The binder covered a patch of the bacterial enzyme 3-deoxy-D-manno-octulosonate 8-phosphate phosphatase (KdsC) where strands, helices and loops meet, presenting a mixture of aromatic, small and charged side chains. All structures and binding outcomes described here came from computation, and none was measured.

Target sequence: MNYKTKLSSIKLFAFDYDGVFTNGTVYLMPDGSMARTASARDGFAVQWAVKQGLELAVITGGKEEPVRWRMEGLGVKEVHLGASDKLAAVRALAERKRLSLEEIAYMGDDLNDLKALQAVGLSACPFDAVAEVRDVVDWVVPEGGGQGCVRNMIEQAMKLRGLWTSEEGHRW

Starting minibinder, 80 residues: GEAEENLFELVDEINEEAGLPADDPNAAYVRSILFYKPDGKNYMLAVVVMPDSTAFAYLYDSDSEIIAKEEVTVPNPRER

Modelled complex:
């Protein structure tokens, strides 16, 4: 079954942050904090998707509050920091939303995502994910982490639903 | 969100003042965005390349307001 067939059944889109919204790089700041980049392409897609009613979630092992601030500012209500067990986080999210795992998409890039990726209805990874992830996911997205892979999934999901090309969706 | 919306409104205003459509090769554009939390407060740092190819770093605070602006140097400012 190709990823587009599975994509039409998805009711919640969950993403890891590092290596998905970013290329995995963090900047170690003098005060010990860790800064992260942000893609405007992904940001536009996330915000537009939320405005159109798509359910999005971020599940990250990282604990840095700027991730929450950004994602909540884009309208994402499910931001889960410090999630060392990604599968447990996805299951808790599914239960809270009254969804089956078959109705959830998850994008991850590294070994700590494998259990979640193997449990969801649609698994995806950026092009530069580790080999073990690429070998098991339904969909290897052509863009790398932080280079539009999140937008690609969202854009395809919204196009299938007729939501992408609205006049309002083409501005910030 | 709101900080990113304010950033793109700023870019639109810059281009409107310059008489440039957004797809013009000389239009102002967002080069980079960095989110971080120095000193316990959320910030968004955005670098915008201007129509004259100068670049500015804009610092947005946790209320999504610009609190600092500084000219910076970026490599290859017309390569988006």

Each design was compared with the reference, meaning the best design up to that point. The first reference was the starting sequence, which could not be placed on the target with confidence.

## Design 1: I33→Q

The predicted consequence of I33→Q, in the binder's first strand, was a loss in complex formation. Glutamine is polar and generally suits a strand less well than the branched, hydrophobic isoleucine. Either difference might have mattered, but neither design had a reliable pose from which to read contacts. I33 stayed.

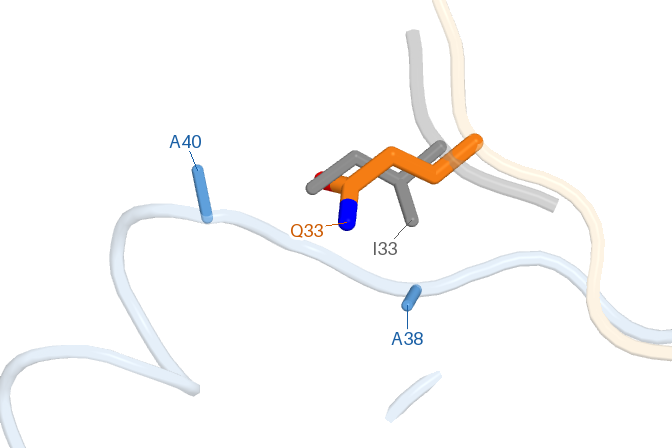
Close-up of I33→Q, with the old side chain in gray, the new one in orange, and target residues A38 and A40 in blue. Only one of the repeated predictions is pictured each time, with dashes for its possible hydrogen bonds; the discussion ignores those that don't recur across predictions.

## Design 2: F35→R

With F35→R, two positions along the same strand, modelled target engagement was reduced relative to the reference. An aromatic ring had given way to a flexible, positively charged chain. The binder's placement remained uncertain, so no particular contact could be blamed, and the substitution was dropped.

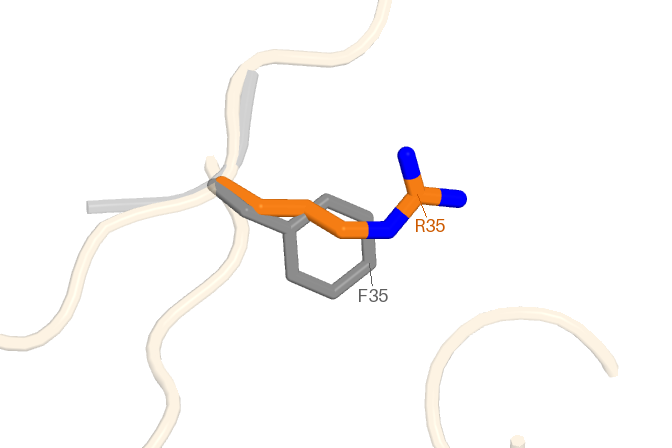
Close-up of F35→R, with the old binder laid onto the new pose and no target residue near enough to draw.

## Design 3: G1→R

The outcome of G1→R, in the loop at the binder's N terminus, was a predicted loss of binding. Arginine added bulk and charge where there had been no side chain, but without a dependable pose the cause stayed open. G1 was retained.

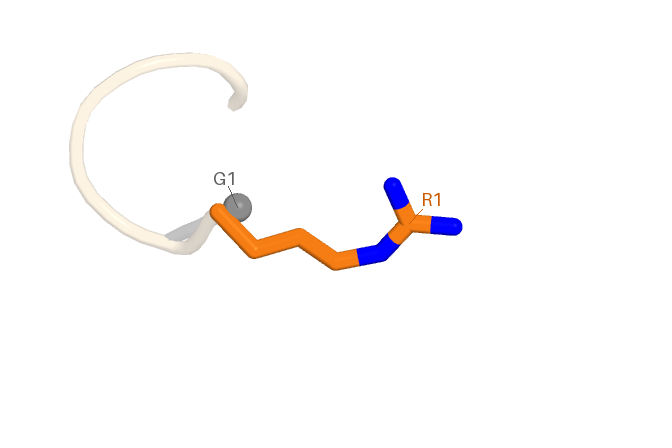
Close-up of G1→R, with the old binder superimposed on the new pose and no target residue within drawing range.

## Design 4: E4→D

Judged against the reference, the computed hold of the E4→D variant was neither appreciably firmer nor looser. This substitution in the first helix preserved the negative charge and shortened the side chain by one carbon. The pose was still unresolved, and the reference kept E4.

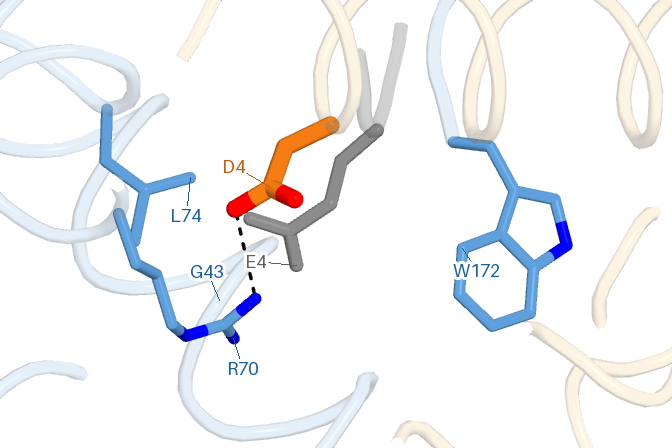
Close-up of E4→D with target residues G43, R70, L74 and W172.

## Design 5: L34→D, F35→I, K37→L and N42→V

Combining L34→D, F35→I and K37→L in the first strand with N42→V in the second brought a predicted loss in complex formation. Aspartate is a poor strand former, which made L34→D one suspect. However, no substitution was tested alone, and there were no trustworthy contacts to separate their effects. All four were discarded.

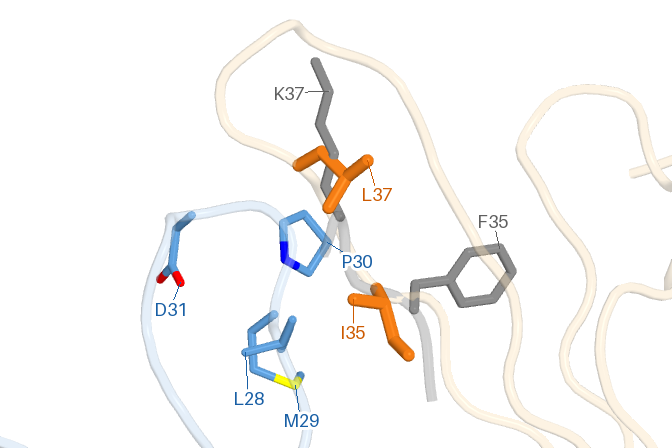
Close-up of F35→I and K37→L with target residues L28, M29, P30 and D31, the old binder laid onto the new pose.

## Design 6: I33→W

I33→W reduced predicted target engagement relative to the reference. Again the binder had no settled placement. Since both polar glutamine and large, hydrophobic tryptophan had fared worse here, isoleucine's compact, branched shape may have been what suited the position. It remained in place.

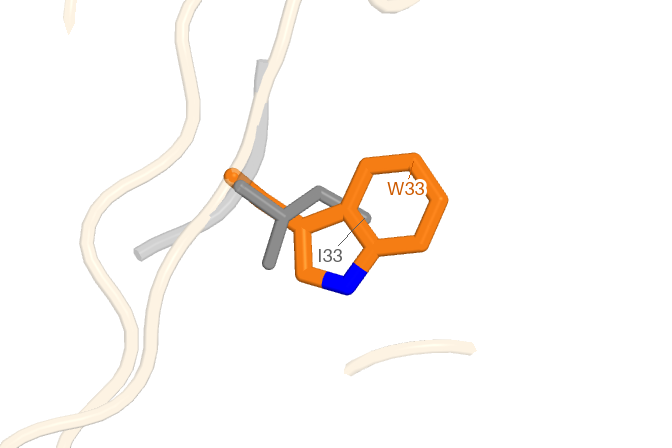
Close-up of I33→W, with the old binder overlaid on the new pose and no target residue close enough to show.

## Design 7: F35→Y

The outcome of F35→Y was a predicted gain in binding, and the binder now had a confident pose. Its Y35 made a backbone-to-backbone hydrogen bond with target R36, the kind of link that pairs neighboring strands, and packed against target A38, W69 and R70.

Tyrosine differs from phenylalanine only by a hydroxyl group. A ring with a polar tip plausibly suited a site bordered by both tryptophan and arginine, although no hydrogen bond from the hydroxyl itself was identified. This design became the reference.

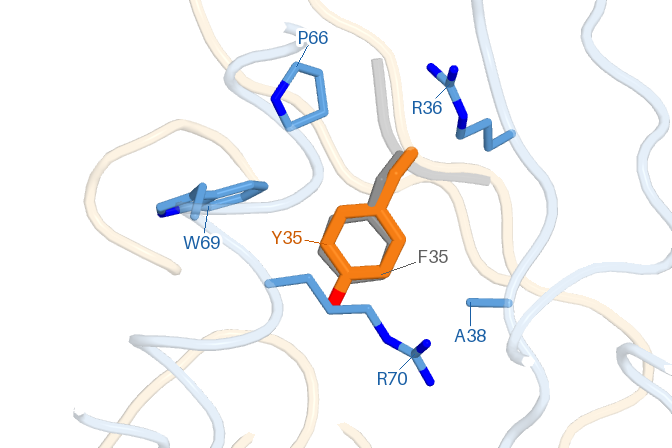
Close-up of F35→Y with target residues R36, A38, P66, W69 and R70.

## Design 8: Y35→V

Judged against the new reference, the Y35→V variant's predicted hold was far looser. Tyrosine had bonded to the backbone of target R36 and rested on A38, W69 and R70, whereas valine left no reliable pose. Valine favors strands and has the same backbone groups, so the pairing probably needed support from a side chain with more reach. Y35 stayed.

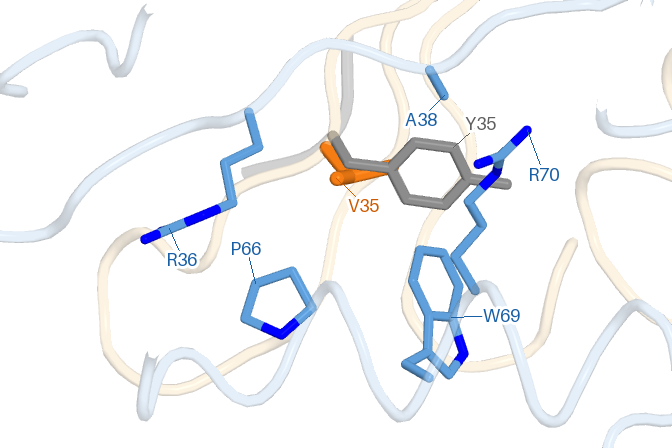
Close-up of Y35→V with target residues R36, A38, P66, W69 and R70.

## Design 9: N42→F

For N42→F, in the second strand, the computed consequence was a large loss in complex formation. Asparagine had lain against target W69, but with phenylalanine the binder could no longer be placed confidently. An aromatic neighbor does not guarantee that another ring will fit in, and this position may have needed some polarity. N42 was retained.

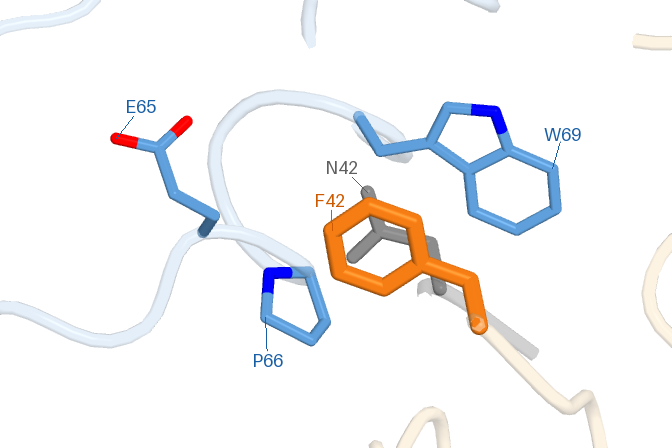
Close-up of N42→F with target residues E65, P66 and W69.

## Design 10: E2→G

E2→G, in the N-terminal loop, greatly improved modelled target engagement relative to the reference. Glutamate had only grazed target G73, while glycine formed a hydrogen bond with it, backbone to backbone. With no side chain and a wider range of backbone angles, glycine probably let the loop settle closer to the target helix. G2 was carried forward alongside Y35.

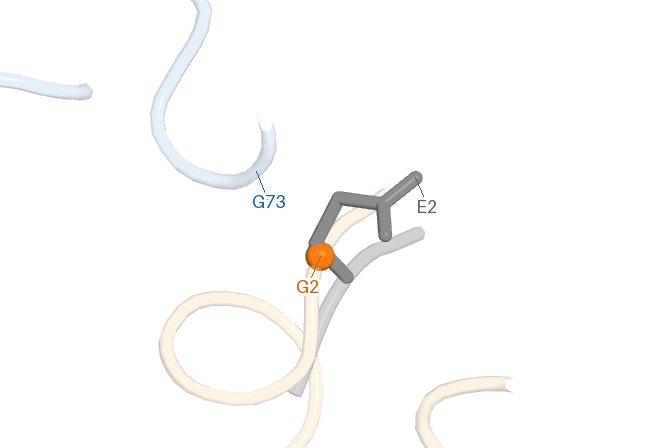
Close-up of E2→G with target residue G73.

## Design 11: D61→F

The outcome of D61→F, in a binder loop, was a predicted loss of binding. Both residues merely brushed target W69, so the ring gained no real packing. Elsewhere, binder E4 stopped packing against target R70, and binder D39 no longer sat near the like-charged target D31. Leaving a hydrophobic ring without a partner may have been costly, but these mixed changes gave no clear explanation. D61 stayed.

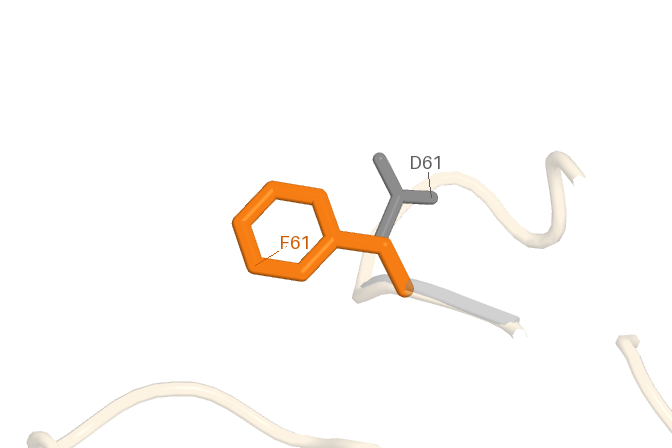
Close-up of D61→F, with no target residue near enough to draw.

## Design 12: P38→K

P38→K, in the first strand, brought a predicted gain in complex formation. Proline had lightly touched target D31 and S33, and lysine kept only a glancing contact with D31. The close approach of binder D39 to target D31 disappeared, as did packing between binder E4 and target R70 and between binder K37 and target E65.

The changes at binder D39 and E4 had also accompanied D61→F, so they could not by themselves explain the gain. Lysine may have helped by placing positive charge near an acidic residue, or by freeing the strand from proline's rigid ring. K38 joined the reference.

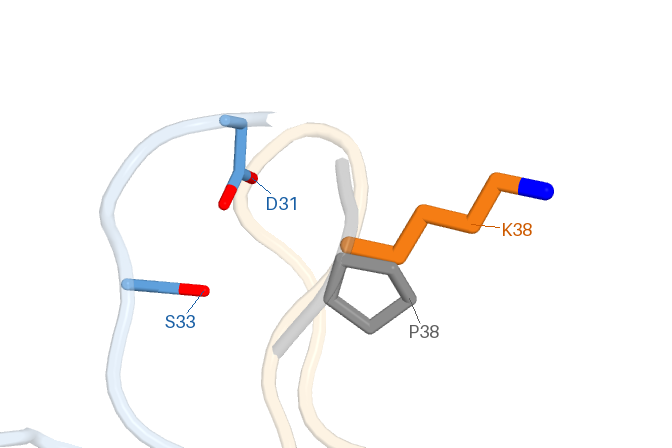
Close-up of P38→K with target residues D31 and S33.

## Design 13: D12→M, A22→N, Y35→M and N42→Y

The variant combining D12→M, A22→N, Y35→M and N42→Y had a looser predicted hold than the reference. In the binder's first helix, M12 lay against target W172 as aspartate had. In a loop, binder A22 had skimmed target H170 and R171, while N22 skimmed only R171. Binder M35 kept the backbone bond to target R36 and the packing on W69 and R70, but lost A38.

Binder Y42 still met target W69 and added a hydrogen bond to E65 and packing on E65 and P66. Nearby, binder K37 gained a salt bridge to target E65 but left P66. Binder V30 picked up target W172, and binder L34 lost its packing on target R36.

The new contacts therefore did not add up to a better design. Losing the ring at position 35 was a plausible cost, though it was not isolated. None of the four was kept.

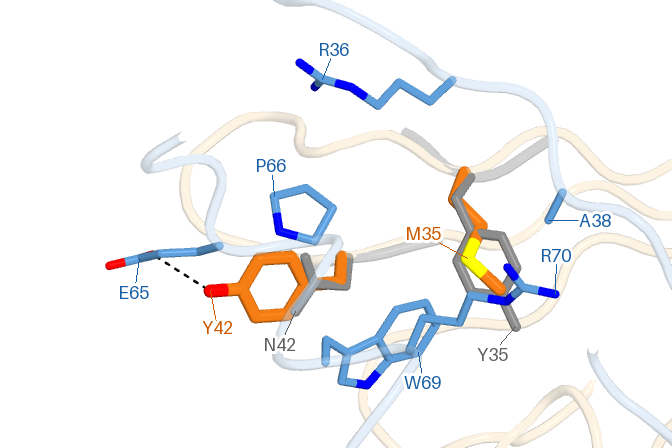
Close-up of Y35→M and N42→Y with target residues R36, A38, E65, P66, W69 and R70.

## Design 14: K37→E

K37→E made no real difference to predicted complex formation. Both residues packed against target P66, and E37 added a backbone hydrogen bond to target S33. Tolerance of a charge reversal suggested that the sign of the charge mattered little at this strand position. The reference was unchanged.

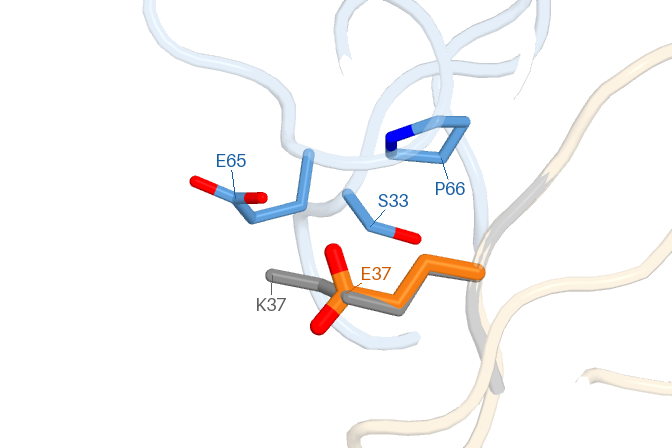
Close-up of K37→E with target residues S33, E65 and P66.

## Design 15: V30→I, Y36→F, K37→E and Y43→L

Together, V30→I, Y36→F and K37→E in the first strand and Y43→L in the second improved computed target engagement relative to the reference. Before and after, binder position 30 rested on target A40, position 36 rested on target A35, and position 43 scarcely reached target W69. Binder E37 kept the packing on target P66 and added S33, while binder F8 lost its packing on target Q47.

These small shifts did not explain the gain. Three substitutions increased hydrophobicity and might have improved the fit at the interface or within the binder. K37→E alone had been neutral, and no single change could take the credit. All four were kept.

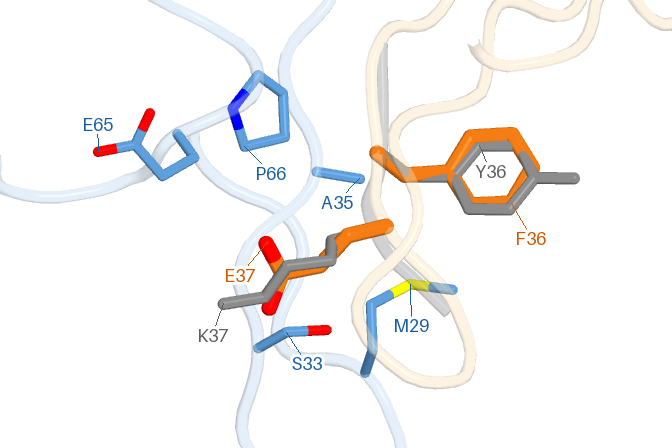
Close-up of K37→E and Y36→F with target residues M29, S33, A35, E65 and P66.

## What the predictions favored

Design 15 was the best overall, with a confident interface and far better predicted binding than the start. It carried E2→G, V30→I, F35→Y, Y36→F, K37→E, P38→K and Y43→L.

Final sequence: GGAEENLFELVDEINEEAGLPADDPNAAYIRSILYFEKDGKNLMLAVVVMPDSTAFAYLYDSDSEIIAKEEVTVPNPRER

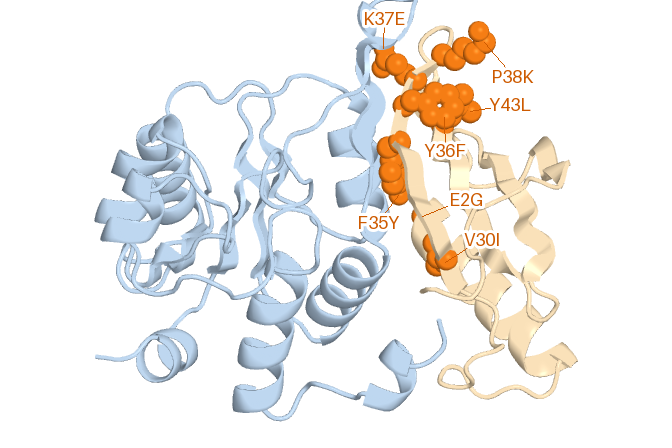
The whole final complex, with the target in pale blue, the binder in pale orange, and side chains that differ from the start as orange spheres.

The predictions favored a binder strand paired with the target backbone, through binder I33 to target A38 and binder Y35 to target R36. Isoleucine was the best residue tried at 33, and tyrosine the best at 35, where it reached target W69 and R70. Hydrophobic binder residues I30, L34 and F36 extended the packing, while binder A3, N42 and M44 gathered around target W69.

The binder's first helix supplied much of the remaining interface. Its F8 sat against target A40, G43, F44 and W172, and its acidic residues formed salt bridges: E4 with target R70, E5 with target K51, and D12 and E16 with target R171. Most of these positions were never varied, so their value rested on the modelled structure.

At the edges, the predictions favored glycine at binder position 2 and lysine over proline at 38, and accepted either charge at 37. They argued against glutamine or tryptophan at 33, arginine at 1 or 35, and phenylalanine at 61, and most strongly against valine at 35 and phenylalanine in place of the small, polar N42.